# Mutating a minibinder against a Clostridium transporter

The surface this minibinder covered was made largely of β-strands, with aromatic side chains across the middle and lysines and arginines around the edges. A proline-rich stretch ran along one side. The target was a transporter from an unclassified Clostridium, possibly just one domain of it.

Target sequence: MSYIPMIPVIPPVFMPRQRQLTPPGPPPDQISEAEMQSQLAKSSGIKSVNQKSIRPCLFRFVYIWPKRGKGFWSWLTYVGKKSVSGYRWYRRRWVYFGMDLKEIKSFICK

Starting binder, 69 residues: DEIERLAEAFLELVRRVGREQFSFSLPSRSISPAQVVGFLVVQGFSEDRAEAAYERRRPEFERVYRALQ

Here is the predicted structure of the unmutated complex.
């Protein structure tokens, strides 16, 4: 049984929109082969993911394909000019993470 | 002042819970300020202030993250 990580418990003071700091549960089901191929084809030739394209995915499940390594489910809590952070699914747990936008090949929000 | 307390609280949390609850930036193995900046922005501070708070404590954060690798 995995535990939801409890990393920072202080609620945001100046974020008026409804949000969940921690993911509501385990990630969605596996991305289908067809959906994966479609999304990777759309992102072909893009040097880096742009902040505006991924910002709508805040507080959603996001599957991220990094430029190096395996894709993973995440729950984004911050989208900045150059980077994102939040939680990633790792070994049946949510762990806190951050990465540069330049390291993202493609993503799908759910 | 409050942002400094929260940055220190985050640093202490990283020390206490360690690698079991944190992942470093992928795919590089470098320490990423995004974790700290993201935490502070979620608390309501501007990105510029969050970056400055991180930079003031960069040696401490780098030391702690290095110890966890």
């Amino acid at each position: 049984m995995s535990y939801i990580p409890m990393i920072p418990v202080i609620p945001p003071v100046f974020m008026p929109r409804q949000r969940q700091l921690t993911p509501p549960g385990p990630p969605p089901d596996q991305i289908s082969e067809a959906e994966m191929q479609s999304q990777l084809a759309k992102s072909s030739g893009i040097k880096s993911v742009n902040q505006k394209s991924i910002r709508p995915c805040l507080f959603r499940f996001v599957y991220i394909w990094p430029k190096r390594g395996k894709g993973f489910w995440s729950w984004l809590t911050y989208v900045g000019k150059k980077s994102v952070s939040g939680y990633r699914w790792y070994r049946r747990r949510w762990v806190y993470f951050g990465m540069d936008l330049k390291e993202i090949k493609s993503f799908i929000c759910k | 002042d409050e942002i400094e307390r929260l940055a220190e609280a985050f640093l202490e949390l990283v020390r206490r819970v360690g690698r079991e609850q944190f992942s470093f930036s992928l795919p590089s193995r470098s320490i990423s300020p995004a974790q700290v900046v993201g935490f502070l922005v979620v608390q309501g501070f501007s990105e510029d202030r969050a970056e400055a708070a991180y930079e003031r404590r960069r040696p401490e954060f780098e030391r702690v993250y290095r110890a966890l690798q």

All structures and binding effects described here were computed, and none was measured. Each trial made one mutation in the template, meaning the best design up to that point.

## Trial 1: L26M

L26M left predicted binding unchanged. In a binder loop, leucine had grazed the target's F72 and R88, while methionine only brushed target E103. Neither was well seated, and the starting design remained the template.

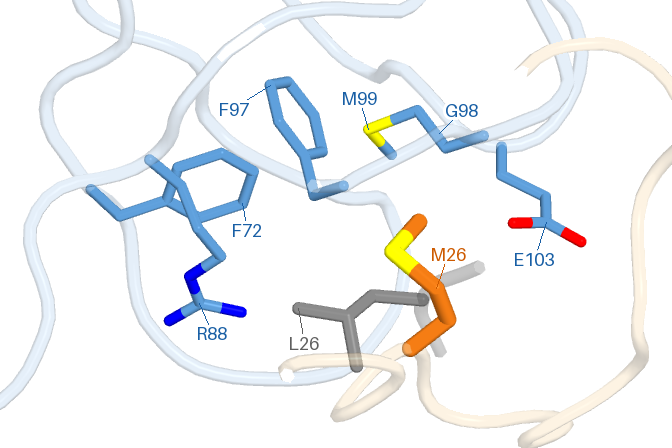
L26M near target F72, R88 and E103, with the old side chain gray, the new one orange and target residues blue. In every panel, a dashed line is a polar contact in that particular model; the discussion ignores those that don't recur across predictions.

## Trial 2: F39L

With F39L, in the binder's second helix, predicted affinity held steady. The binder shifted, losing a hydrogen bond from this position's backbone to target Y96. Leucine rested against target I10 and F14, and binder F10 also reached F14, perhaps compensating. The template kept phenylalanine.

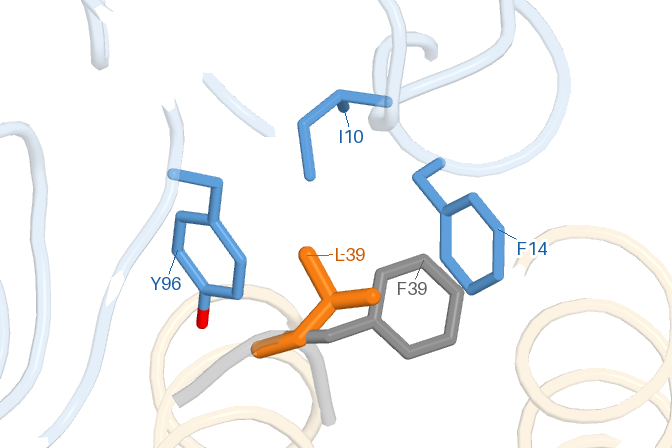
F39L with target I10, F14 and Y96, the old binder overlaid on the new pose.

## Trial 3: E20Q

E20Q made no appreciable difference to predicted binding and was not kept. This first-helix glutamate had only skimmed target V95, and glutamine found no lasting partner. Binder V42 also lost contact with target T77, at no evident cost.

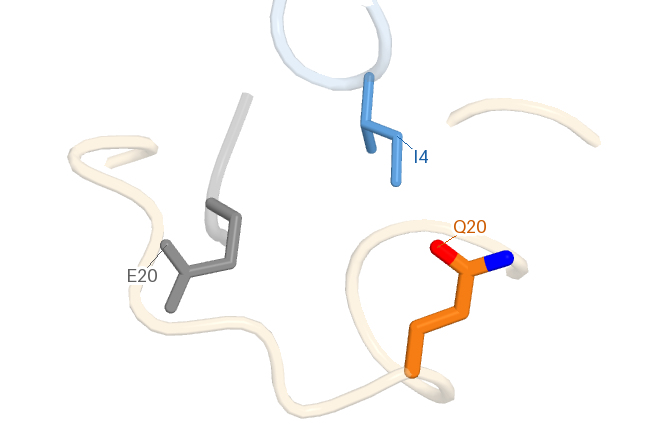
E20Q with target I4, the old binder overlaid on the new pose.

## Trial 4: Q35H

Q35H was an equally good predicted binder, so the template stayed. Like glutamine, this second-helix histidine lay against target Y96 and F97 and kept a hydrogen bond from its backbone to Y96. Its side chain bonded to the backbone of target G98 instead of Y96, apparently a fair exchange between polar residues.

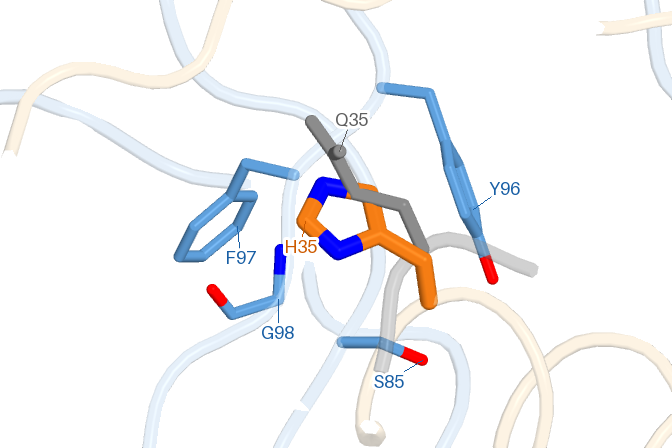
Q35H beside target S85, Y96, F97 and G98.

## Trial 5: L6R

Predicted binding was unchanged by L6R, which was set aside. Neither side chain at this first-helix position made steady contact with the target. Binder S32 gained a contact with target G98, to no evident benefit.

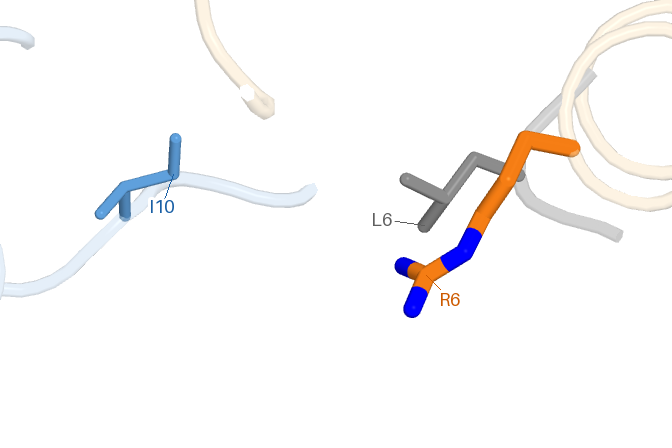
L6R shown with target I10.

## Trial 6: L6V

L6V also left predicted affinity where it was and was not adopted. Valine stayed clear of the target too, suggesting that position 6 had little role in the interface.

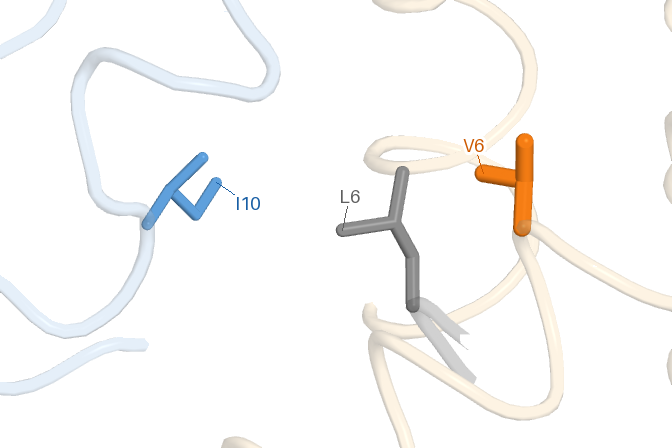
L6V shown with target I10.

## Trial 7: S23D

S23D was predicted to improve binding and became the template. The loop serine had lain against target R88 and F97, with a backbone-to-backbone hydrogen bond to Y96. Aspartate kept all this, reached target V95 and formed a salt bridge with R88.

Nearby, binder S25 gained a hydrogen bond to R88 and binder L26 settled against target F72 and F97, although binder Q35 lost its bond to the Y96 backbone. Pairing the arginine with an opposite charge probably helped seat the whole loop.

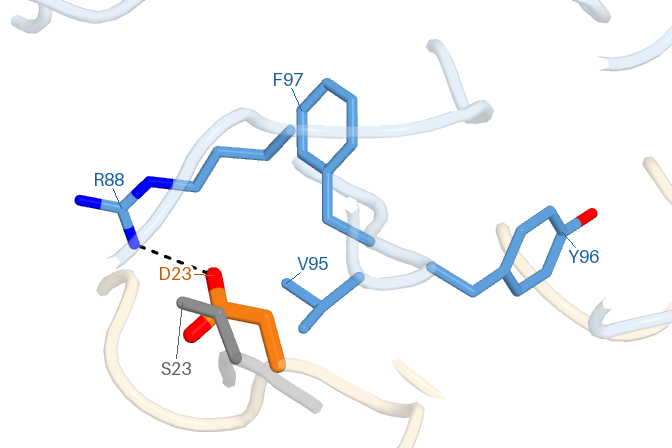
S23D among target R88, V95, Y96 and F97.

## Trial 8: G38Y

Predicted affinity decreased sharply with G38Y, and it was discarded. The second-helix glycine had sat just within reach of target Y78, S85 and Y96. The variant could not be placed reliably, so its contacts are unknown, but there was probably no room for a ring where the helix passed so close.

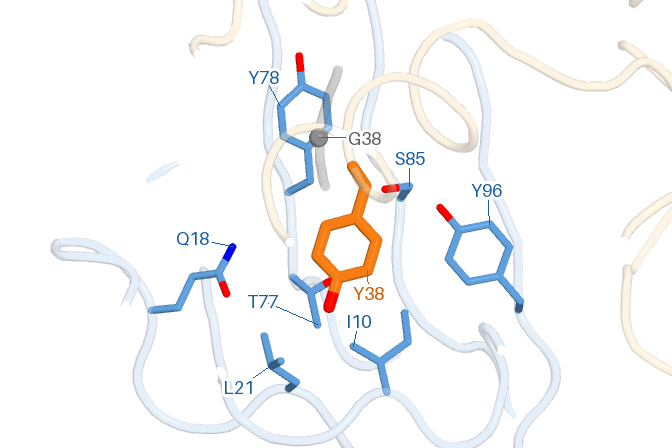
G38Y with surrounding target residues, including Y78, S85 and Y96.

## Trial 9: G44E

G44E was a far poorer predicted binder and was dropped. The loop glycine had lightly touched target R17, a plausible partner for glutamate, yet no dependable binding arrangement emerged. The contacts do not explain this, though the loop may have needed a backbone shape that glycine adopts most easily.

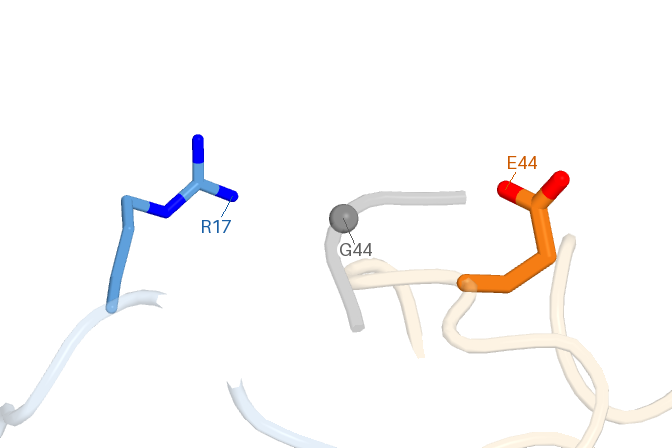
G44E near target R17, the variant overlaid on the earlier design's pose.

## Trial 10: P33Y

The modelled interface improved greatly with P33Y, which joined S23D in the template. Proline, early in the second helix, had made no lasting target contact. Tyrosine lay against target K82 and S83, and an aromatic face suits the long hydrocarbon stem of a lysine.

Binder S28 also gained contact with target M99 and a hydrogen bond to the D100 backbone. Binder A34 lost its backbone bond to target S85 but rested on G98, and binder E47 fitted less closely against target Y78. The gain may reflect both the ring and these adjustments.

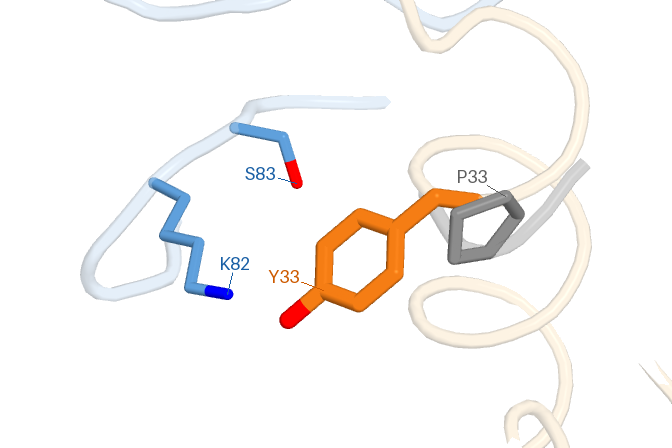
P33Y beside target K82 and S83.

## Trial 11: V42L

V42L reduced predicted binding, so valine stayed. On the second helix, valine had touched both L21 and T77 of the target, whereas leucine reached only T77. The shorter side chain seemed to fit this spot better.

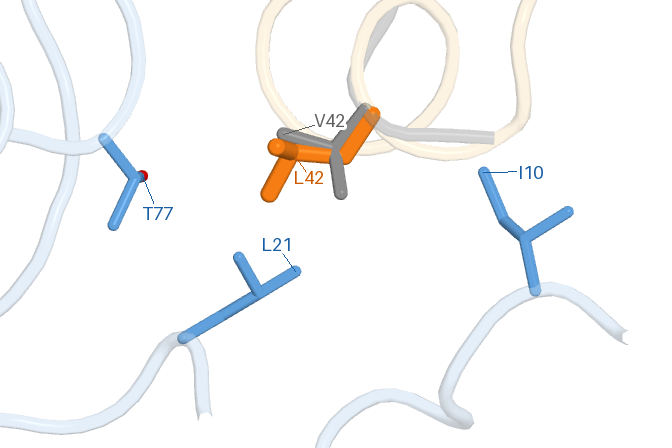
V42L with target I10, L21 and T77, the old binder overlaid on the new pose.

## Trial 12: L26Q

L26Q was predicted to impair binding and was rejected. By now the loop leucine nestled among target F72, R88, F97 and M99. Glutamine only grazed this patch, and binder S28 lost its hold on target M99 and D100. A polar amide was probably a poor match for such greasy surroundings.

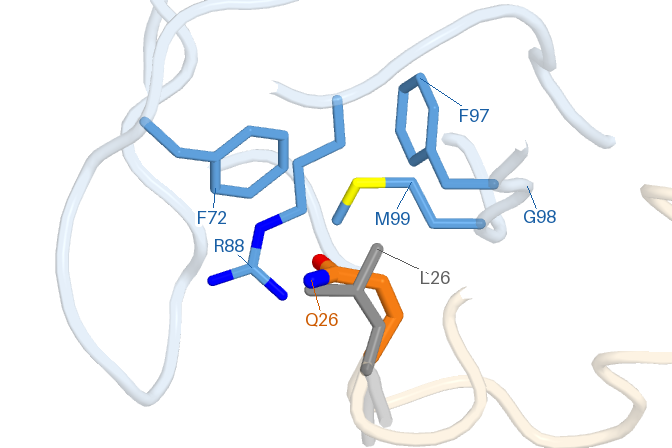
L26Q among target F72, R88, F97, G98 and M99.

## Trial 13: Y33H

With Y33H, predicted affinity decreased, and the template kept tyrosine. Histidine lost target K82 and scarcely reached S83. Binder S28 let go of target M99 and D100, and binder Q21 lost its hydrogen bond to the target's V9 backbone. The smaller, more polar ring apparently could not cover the same surface.

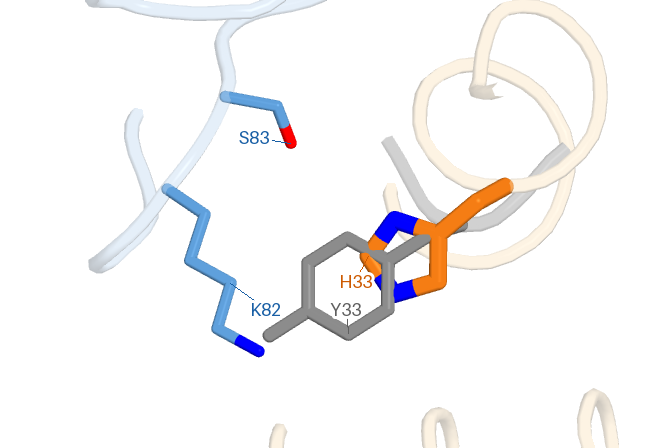
Y33H beside target K82 and S83.

## Trial 14: Q21K

Q21K had no clear effect on predicted binding and was not retained. Lysine gave up this first-helix glutamine's contact with target P8 and its hydrogen bond to the V9 backbone. The backbone-to-backbone bond with target Y96 survived, suggesting that the main chain mattered more here.

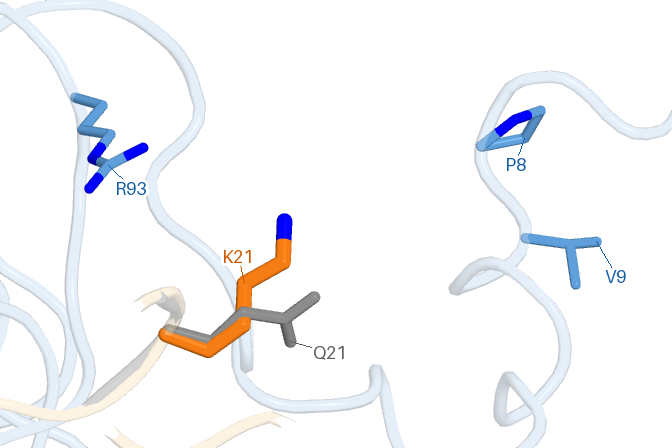
Q21K near target P8, V9 and R93.

## Trial 15: A34D

Predicted binding stayed level with A34D, leaving the template as it was. The second-helix alanine had rested on target G98 and M99. Aspartate hydrogen-bonded to target S83 and the M99 backbone, and its own backbone bonded to S85, but it approached the like charge of target D100.

The binder also moved. Its P27 gained contacts with target D100 and E103, its R29 neared the positive target K82, and its Q21 and S28 lost hydrogen bonds. Gains and losses appeared to cancel.

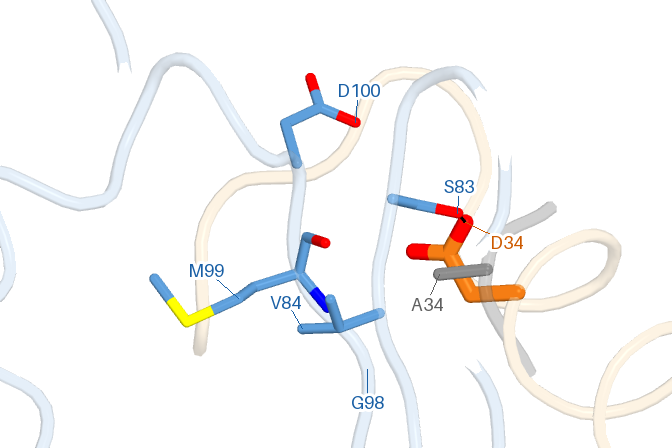
A34D among target S83, V84, G98, M99 and D100.

## Trial 16: Q35L

The modelled interface deteriorated badly with Q35L, which was discarded. Leucine still touched target Y96 and F97, but the hydrogen bond from this position's backbone to Y96 vanished. The binder shifted, regaining its A34 bond to target S85 while its Q21 and S28 lost bonds to target V9 and D100. Since histidine had been tolerated on the earlier template, the site seemed to need a polar side chain.

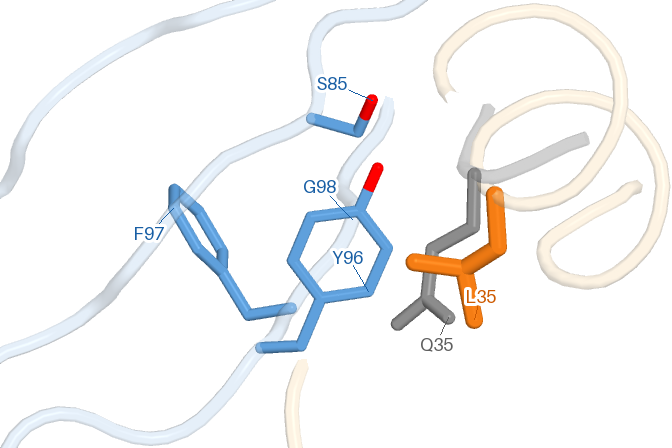
Q35L beside target S85, Y96, F97 and G98.

## Trial 17: E47R

E47R lowered predicted affinity and was not kept. From the third helix, glutamate had hydrogen-bonded to target Y78 and the K81 backbone while touching G80 and K81. Arginine lost those bonds and put a positive charge beside K81, and binder Y33 came away from target K82 and S83. Repulsion from this lysine-rich loop likely contributed.

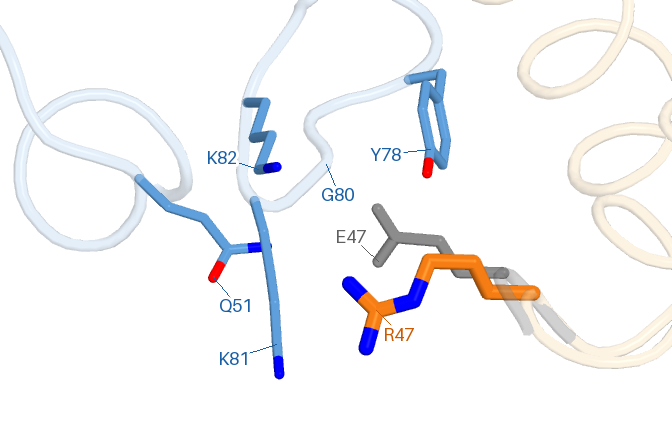
E47R near target Q51, Y78, G80, K81 and K82.

## Trial 18: P27W

P27W was a poorer predicted binder, so proline stayed. In the binder loop, proline had leaned on target R68. Tryptophan bonded to the R68 backbone and spread across target P66, F72, R88, M99 and E103. However, binder L26 lost F72 and R88, and binder Q21 lost its bond to target V9. The large ring seemed to win its contacts by displacing a well-placed neighbor.

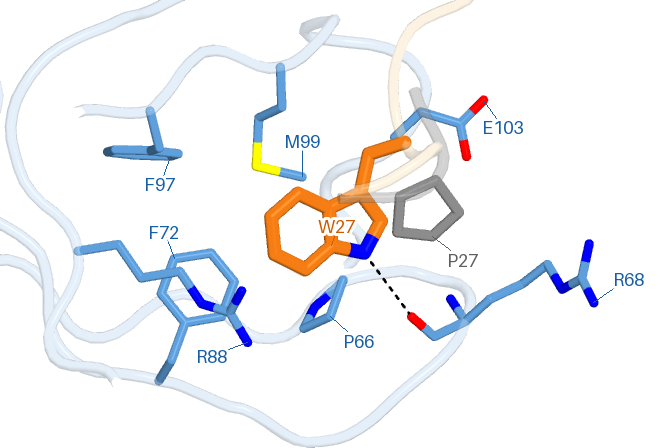
P27W among target P66, R68, F72, R88, F97, M99 and E103.

## Trial 19: Q35V

Q35V strongly reduced predicted binding and was rejected. Like leucine, valine touched target Y96 and F97 but lost the backbone hydrogen bond to Y96. Despite some gains elsewhere, binder F10, D23 and L26 lost contact with target Y96, F97 and M99, respectively. This again pointed to a need for polarity at position 35.

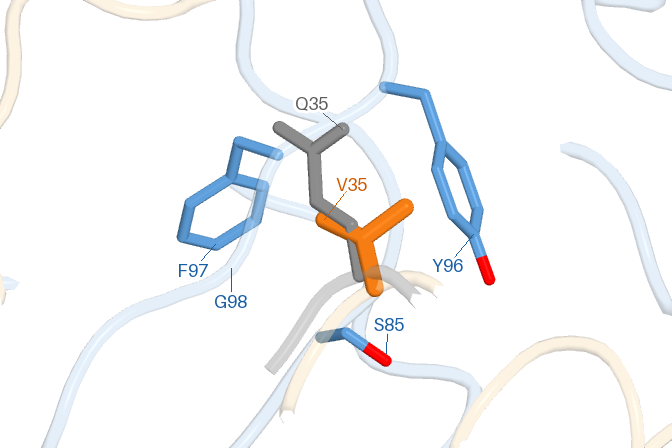
Q35V beside target S85, Y96, F97 and G98.

## What this target wants from a binder

The best design carried S23D and P33Y. It was a far better predicted binder than the starting design, and its interface was modelled with confidence.

Final sequence: DEIERLAEAFLELVRRVGREQFDFSLPSRSISYAQVVGFLVVQGFSEDRAEAAYERRRPEFERVYRALQ

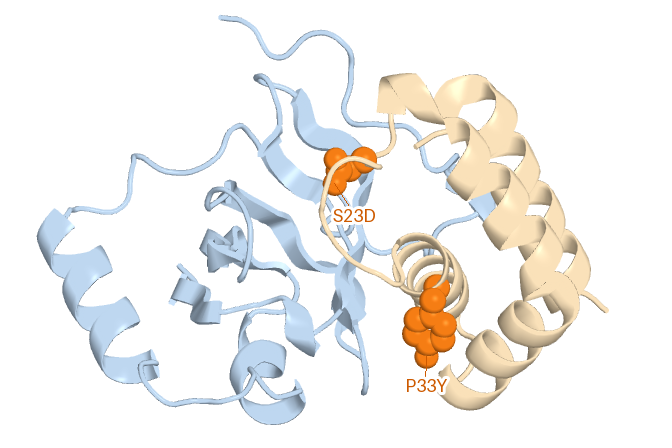
The final complex, with the target pale blue, the binder pale orange and the mutated side chains D23 and Y33 as orange spheres.

The interface centered on the target strand around Y96 and F97. Binder residues 21, 23, 35 and 39 hydrogen-bonded to Y96 through their backbones, while binder F10 and F22 lay against it. Around this core, the predictions favored aspartate at binder position 23 to pair with target R88, a hydrophobic leucine at 26 for the F72, F97 and M99 patch, and tyrosine at 33 against target K82 and S83. They also favored a polar glutamine or histidine at 35, a compact valine at 42, and glutamate at 47 beside target Y78 and K81.

The predictions argued against a purely hydrophobic side chain at 35, a positive charge at 47 and a bulky ring at 27, and favored leaving the glycines at 38 and 44 alone. Binder positions 6, 20, 21, 34 and 39 tolerated the mutations tried, with no predicted gain.